A nanobody binding this cyclophilin-like domain from Actinomycetes faces a chemically mixed site, where aromatic and aliphatic side chains lie among several carboxylates and an arginine. The problem is to cover the nonpolar surface without leaving charged groups short of water or a partner.

Target sequence: MHDTPIHLIIGDDIVGATVWDTPTGRDLLDRLPVTLTFADFGGQEKVARLDGGLTMEGMPSGDDPEVGDLGYYAPNGVVVLYTGEVGFWNGIARIGRMEGDLSVITEHHDDFTVTIERAG

Starting nanobody (VHH): QVQLQESGGGSVQAGGSLRLSCVASGSNFRSYAMDWYRQAPGKQRELVAGILSEALIEYGDFVKGRFTISRDNAKNTVYLQMDSLKPEDTAVYYCAAARSWYRGKQADYWGHGTQVTVSS

A model of the two together, with the target as the first chain:
């Protein structure tokens, strides 16, 4: 129906985000709350495996995510926090957007744990 | 530039074990996805195992718990522990490194390969 606010909880920090009303986004919301371990990949994104993966049915075949987007990369079954520009690629689903200062996320160079939950 | 050097291959009887190592030259090793591939004569190259971090490990279906991938970022080294070896594991094993998955898991750098031969 509508976009859904969520929280990314990283230690003592909370990053607000919005999950858009898309098939893949709704599938993610159905898994919440979830705790995932993110790893830096290439300095441009943080990636975390989500067991079972998310549906891509009803999504475009690919997308061009923006810095700050929340995404899903289907070929590898990973939730993605985009911290750099990657261009258009098949298999990318854009499913939401992080709010505010992303330094809480970009400052992690090693693995870090994020608990994702609906806000309010 | 990244250069990759495999070692640890050799001949072993069925049921035996081998440990492959791959040392990478260059900076930013921790941000690369590191993979092992294998290729038997007349067969296509296939993924054996891949690791971005301890939370993001992938194995080919044929591994069935027999192999374990790991990495030591301080030594710029990725390992493949191969247990319960079978004659069908006979192949050249290649180390590969990638900074992106968006090119269909195409690795950016490849080693020269190390031969593994498993006798009946």
């Amino acid at each position: 129906m509508h976009d859904t606010p969520i929280h990314l909880i990283i230690g003592d920090d909370i990053v607000g985000a919005t999950v858009w009303d898309t098939p893949t986004g709704r599938d993610l919301l159905d898994r919440l709350p979830v705790t995932l371990t993110f790893a830096d990949f290439g300095g441009q994104e943080k990636v975390a495996r989500l067991d079972g993966g998310l549906t891509m049915e009803g999504m475009p075949s690919g997308d061009d995510p923006e810095v700050g987007d929340l995404g899903y990369y289907a070929p590898n079954g990973v939730v993605v926090l985009y911290t750099g520009e990657v261009g258009f690629w098949n298999g990318i689903a854009r499913i939401g957007r992080m709010e505010g200062d992303l330094s809480v996320i970009t400052e992690h160079h090693d693995d870090f744990t994020v608990t994702i939950e609906r806000a309010g | 530039q990244v250069q990759l050097q495999e070692s640890g291959g050799g001949s072993v009887q069925a049921g035996g074990s081998l440990r492959l190592s791959c040392v990478a030259s260059g900076s930013n090793f921790r941000s690369y996805a590191m993979d092992w591939y294998r290729q038997a004569p007349g067969k296509q190259r296939e993924l054996v195992a891949g690791i971005l971090s301890e939370a993001l490990i992938e194995y080919g279906d044929f591994v069935k718990g027999r192999f374990t991938i790991s990495r030591d970022n301080a030594k710029n080294t990725v390992y493949l522990q191969m247990d319960s070896l079978k004659p069908e594991d006979t192949a050249v094993y290649y180390c590969a490194a990638a900074r992106s998955w968006y090119r269909g898991k195409q690795a950016d750098y490849w080693g020269h390969g190390t031969q593994v031969t498993v006798s009946s």

Both chains are numbered sequentially, without an antibody numbering scheme, and every substitution is in the binder. None of these binders has been made or tested; all structures and binding effects are computed. The running best is initially the starting nanobody.

## Variant 1

Relative to the running best, is the S53D, E58I, K105R variant a tighter or a looser binder?

Result: Much looser, by prediction, with no reliable pose. Binder Ser53, in CDR2, hydrogen-bonds to target Asp111, so an aspartate here may be repelled. Binder Glu58 and Lys105 make little or no contact, but their substitutions cannot be ruled out.

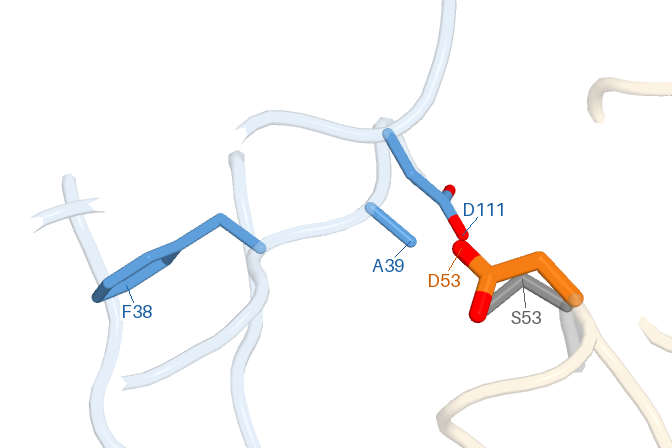
S53D, laid onto the earlier pose near target Ala39 and Asp111, with the old side chain gray, the new one orange and target residues blue. Each close-up shows one of several predicted models, with close polar atoms joined by dashes; some don't hold up in repeat predictions, and the text doesn't count them.

## Variant 2

How would L56P change the interaction with the target?

Result: It is predicted to weaken it greatly, and no dependable pose emerges. Binder Leu56, in CDR2, rests against target Val47 and Arg49. Proline probably gives up that reach while constraining the backbone.

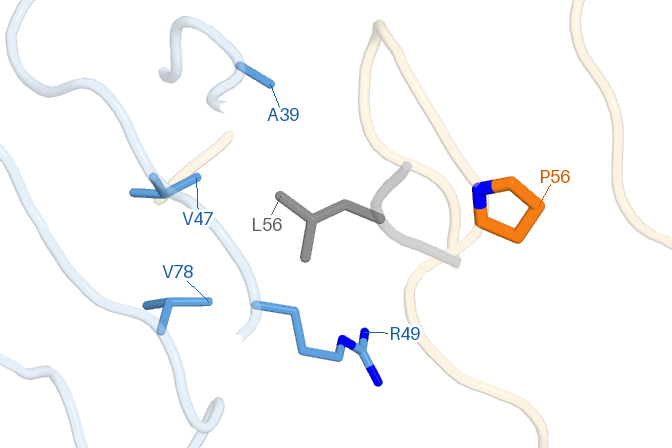
L56P, laid onto the earlier pose near target Val47 and Arg49.

## Variant 3

Would S31T, S100T and W101P hurt how this binder sticks?

Result: Yes, they are predicted to hurt badly, leaving the pose uncertain. Binder Trp101, in CDR3, covers target Phe41, Tyr73, Asn76 and Val78, a patch proline could hardly fill. However, binder Ser31, hydrogen-bonded to target Asp40 and Gly42, also changes, as does the peripheral Ser100.

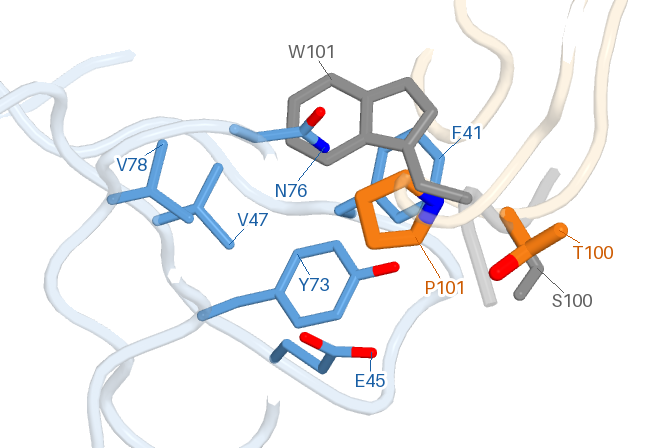
W101P and S100T near target Phe41, Tyr73, Asn76 and Val78.

## Variant 4

S53P with K105Q: good idea or bad idea for binding?

Result: Bad idea; predicted binding drops sharply and the pose is unresolved. Proline cannot replace the binder's Ser53 hydrogen bond to target Asp111. That seems a likelier cause than changing binder Lys105, which only grazes target Asn76.

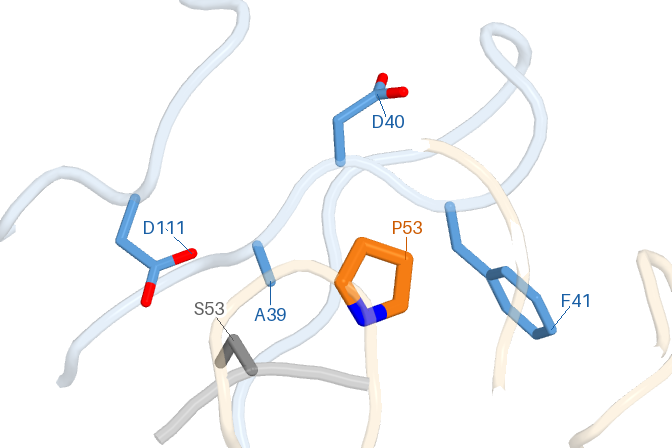
S53P, laid onto the earlier pose near target Ala39 and Asp111.

## Variant 5

Is the L52Y, L56Y, R99K variant tighter or looser than the running best?

Result: Far looser in the model, with no convincing pose. Binder Leu52 lies against target Ala39 and Phe41, and both tyrosines bring hydroxyls toward largely nonpolar surface. Binder Arg99's hydrogen bond to the target Gly42 backbone is also at risk, so the cause is ambiguous.

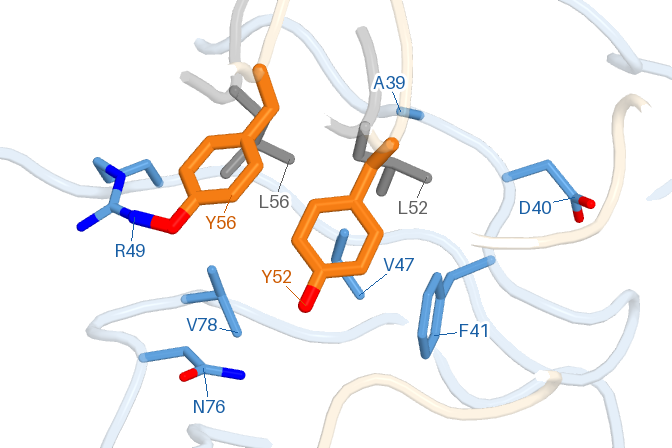
L52Y and L56Y near target Ala39, Phe41, Val47 and Arg49.

## Variant 6

How would S53N, E58Q and S100W change the interaction?

Result: They are expected to weaken it severely, leaving no trustworthy pose. Asparagine may misplace the hydrogen bond to target Asp111, and tryptophan may crowd the spot where binder Ser100 brushes target Phe41. No single substitution is isolated.

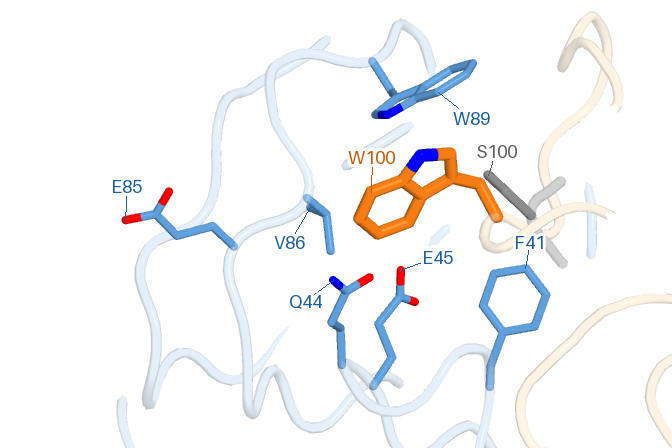
S100W near target Phe41, Gln44 and Glu45.

## Variant 7

Would L56F hurt binding?

Result: No, it is predicted to help. Binder Phe56 keeps leucine's contacts with target Val47 and Arg49 and adds Ala39, Ala48 and Val78. A broad ring without a polar tip appears to fill this patch better. This variant becomes the running best.

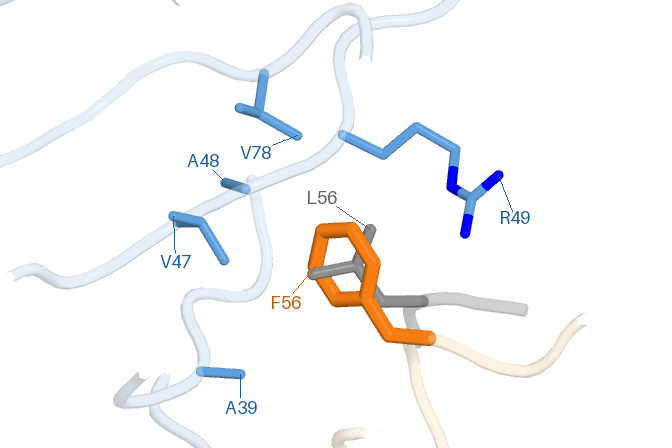
L56F among target Ala39, Val47, Ala48, Arg49 and Val78.

## Variant 8

S53T with K105R: good idea or bad idea?

Result: Bad idea; computed binding falls steeply, with no settled pose. Threonine keeps a hydroxyl for target Asp111, but its methyl group may not fit. Binder Lys105 has no lasting contact here, which points toward position 53, although every substitution tried there comes with others.

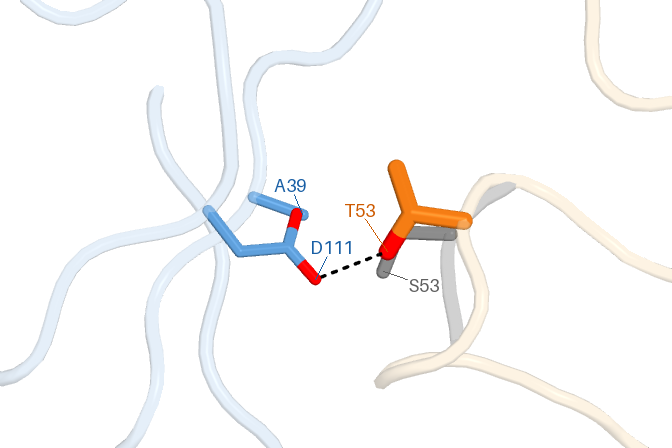
S53T near target Ala39 and Asp111.

## Variant 9

Is the A33F variant a tighter or a looser binder?

Result: Neither; predicted affinity roughly matches the running best. In CDR1, the new ring touches target Phe41, just as alanine does. Binder Trp101 gains target Tyr73, but binder Phe56 loses target Ala39 and Ala48, and binder Arg99 loses its hydrogen bond. The changes may cancel, and Ala33 stays.

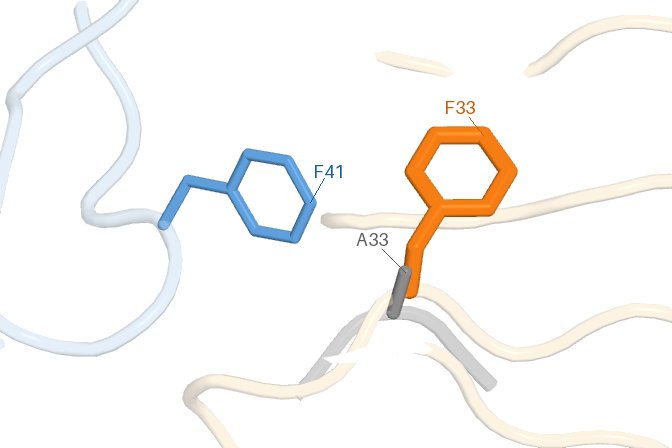
A33F beside target Phe41.

## Variant 10

How would W101M and R103N change the interaction?

Result: They are predicted to strengthen it. In the running best, binder Trp101 contacts target Phe41 and Asn76; Met101 also reaches Val47, Tyr73 and Val78, perhaps because a flexible nonpolar chain follows the surface better. Binder Asn103 touches target Trp89 less than arginine does. Their separate effects are unknown, and both are carried forward.

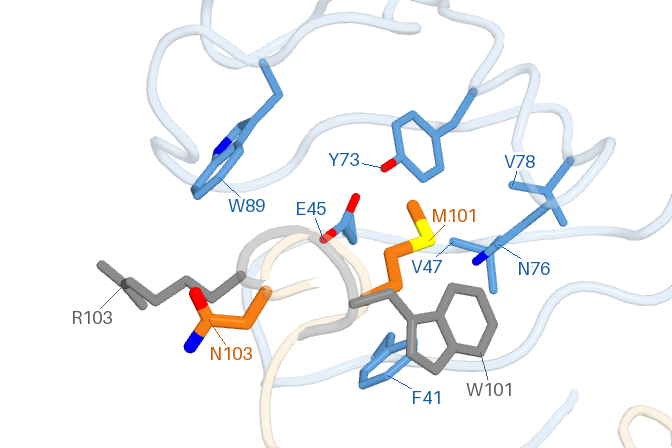
W101M and R103N near target Phe41, Val47, Tyr73, Val78 and Trp89.

## Variant 11

Would E54P, A55S and E58D hurt binding?

Result: No, the prediction is that they help. Binder Ser55 stays against target Thr37 and trades alanine's backbone hydrogen bond to Arg49 for backbone and side-chain bonds to Asp111. Binder Asp58 forms a salt bridge with target Arg49 that glutamate does not, while Pro54 remains marginal but removes a charge near Asp111.

These gains plausibly outweigh two lost contacts, binder Ser31 with target Asp40 and binder Phe56 with target Ala48. All three substitutions join the running best.

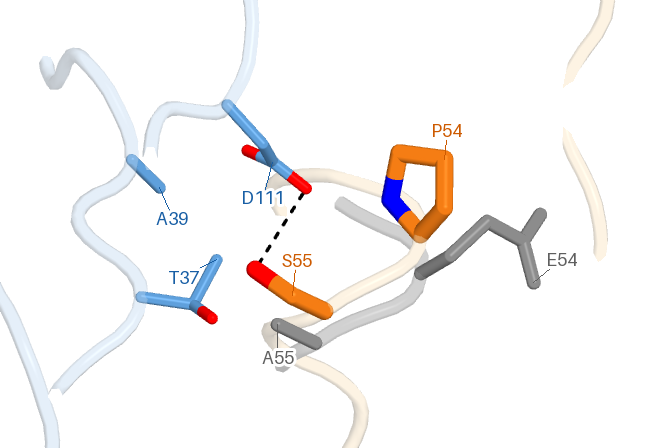
A55S and E54P near target Thr37 and Asp111.

## Variant 12

L52F, S55K and F56L: good idea or bad idea?

Result: Bad idea; modelled binding drops heavily and the pose is undetermined. Binder Leu56 undoes an earlier gain, Lys55 removes the hydroxyl that bonds to target Asp111, and Phe52 may crowd target Ala39 and Phe41. Any of them could contribute.

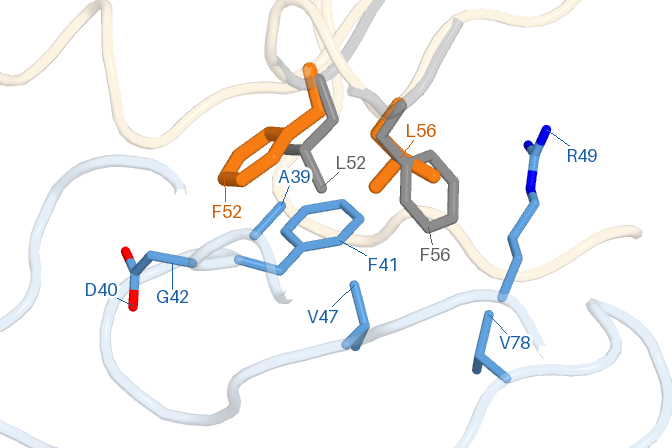
F56L and L52F, laid onto the earlier pose near target Ala39, Phe41, Val47 and Val78.

## Variant 13

Is the A33I, L52W, S100V variant tighter or looser?

Result: Much looser, as computed, with no credible pose. All three enlarge binder side chains around target Phe41, suggesting overcrowding. Position 33 has already tolerated phenylalanine, so Trp52 is the stronger suspect.

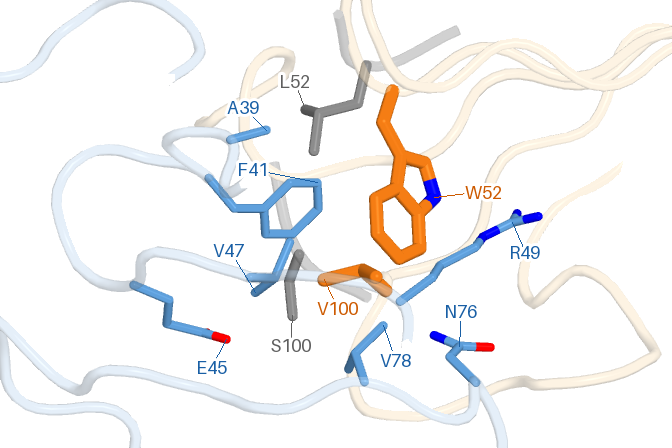
L52W and S100V near target Ala39 and Phe41.

## Variant 14

How would A98V, S100T and K105G change the interaction?

Result: They are expected to strengthen it. Binder Val98 and Thr100 only skim target Phe41, like their predecessors, and Gly105 gives up a faint contact with target Asn76. Binder Asn103 now sits against target Trp89, but the contacts explain little of the gain; CDR3 may simply settle differently. All three are kept, suggesting that S100T is not the main problem in variant 3.

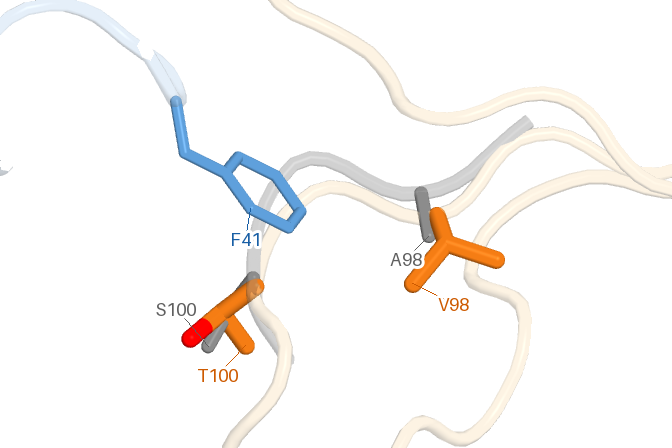
S100T and A98V near target Phe41.

## Variant 15

Would R30H, F56Y and Y102I hurt binding?

Result: Yes, a large loss is predicted. Binder Tyr102, in CDR3, hydrogen-bonds to target Glu45 and Tyr82 and nestles against Glu45, Tyr73, Val86, Trp89 and Ile92; isoleucine retains only Trp89. Binder His30 loses arginine's salt bridge to target Asp110 and hydrogen bond to the His109 backbone, and binder Tyr56 loses target Ala39.

New contacts between binder Ser31 and target Gly42 evidently do not compensate, though the loss cannot be assigned to one substitution.

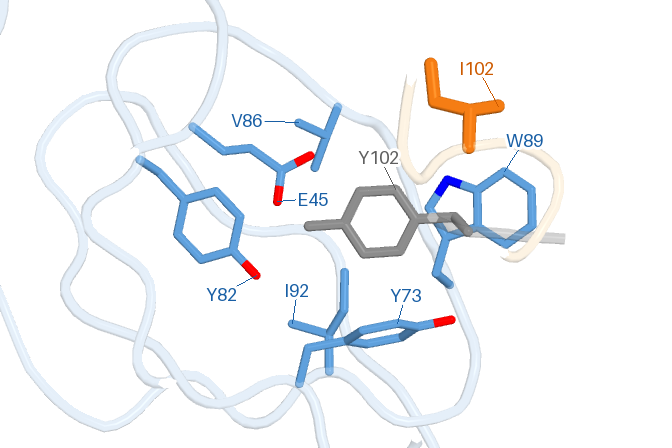
Y102I among target Glu45, Tyr73, Tyr82, Val86, Trp89 and Ile92.

## Variant 16

M101K: good idea or bad idea?

Result: Bad idea; predicted binding falls a long way. Binder Lys101 forms a salt bridge with target Glu45 and touches Tyr73 and Trp89, but abandons Phe41, Val47 and Val78. Binder Tyr102 loses its Glu45 hydrogen bond and Val86 contact, and binder Ala33 leaves target Phe41. The new ion pair apparently cannot repay the lost packing and the disturbance to its neighbor.

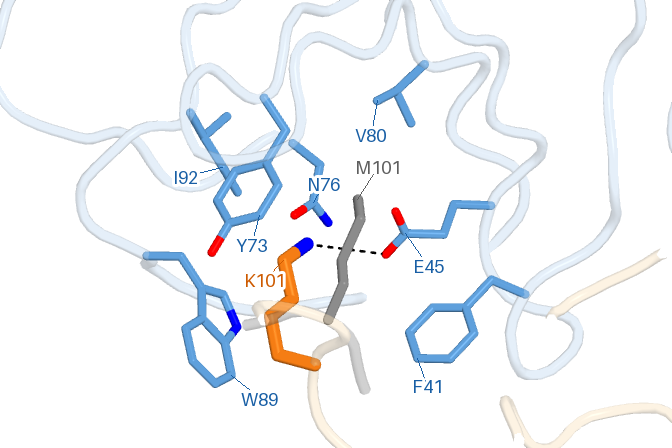
M101K near target Phe41, Glu45, Tyr73 and Trp89.

## What this target wants

The best design overall is variant 14, predicted to bind far better than the start and with a confidently modelled interface. It carries E54P, A55S, L56F, E58D, A98V, S100T, W101M, R103N and K105G.

Final sequence: QVQLQESGGGSVQAGGSLRLSCVASGSNFRSYAMDWYRQAPGKQRELVAGILSPSFIDYGDFVKGRFTISRDNAKNTVYLQMDSLKPEDTAVYYCAAVRTMYNGGQADYWGHGTQVTVSS

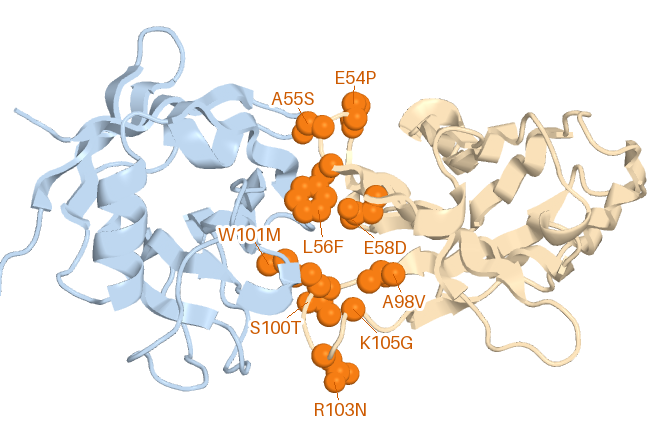
The final complex, with the target pale blue, the binder pale orange and side chains that differ from the start as orange spheres.

The predictions favor nonpolar cover over target Ala39, Phe41, Val47 and Val78, supplied by binder Leu52, Phe56 and Met101, with Ala33 sufficient beside Phe41. They also favor tyrosine at binder position 102, whose ring packs among target Tyr73, Val86, Trp89 and Ile92 while its hydroxyl bonds to Glu45 and Tyr82.

Around this core, they favor matched polar partners: binder Ser53 and Ser55 for target Asp111, binder Arg30 for target Asp110, and binder Asp58 for target Arg49.

The clearest things to avoid in the binder are proline at 56 and lysine at 101, each predicted to be very costly alone. Replacing Ser53 or Tyr102, or placing an aromatic ring at 52 or tyrosine at 56, also looks unfavorable, although that evidence comes only from combined substitutions.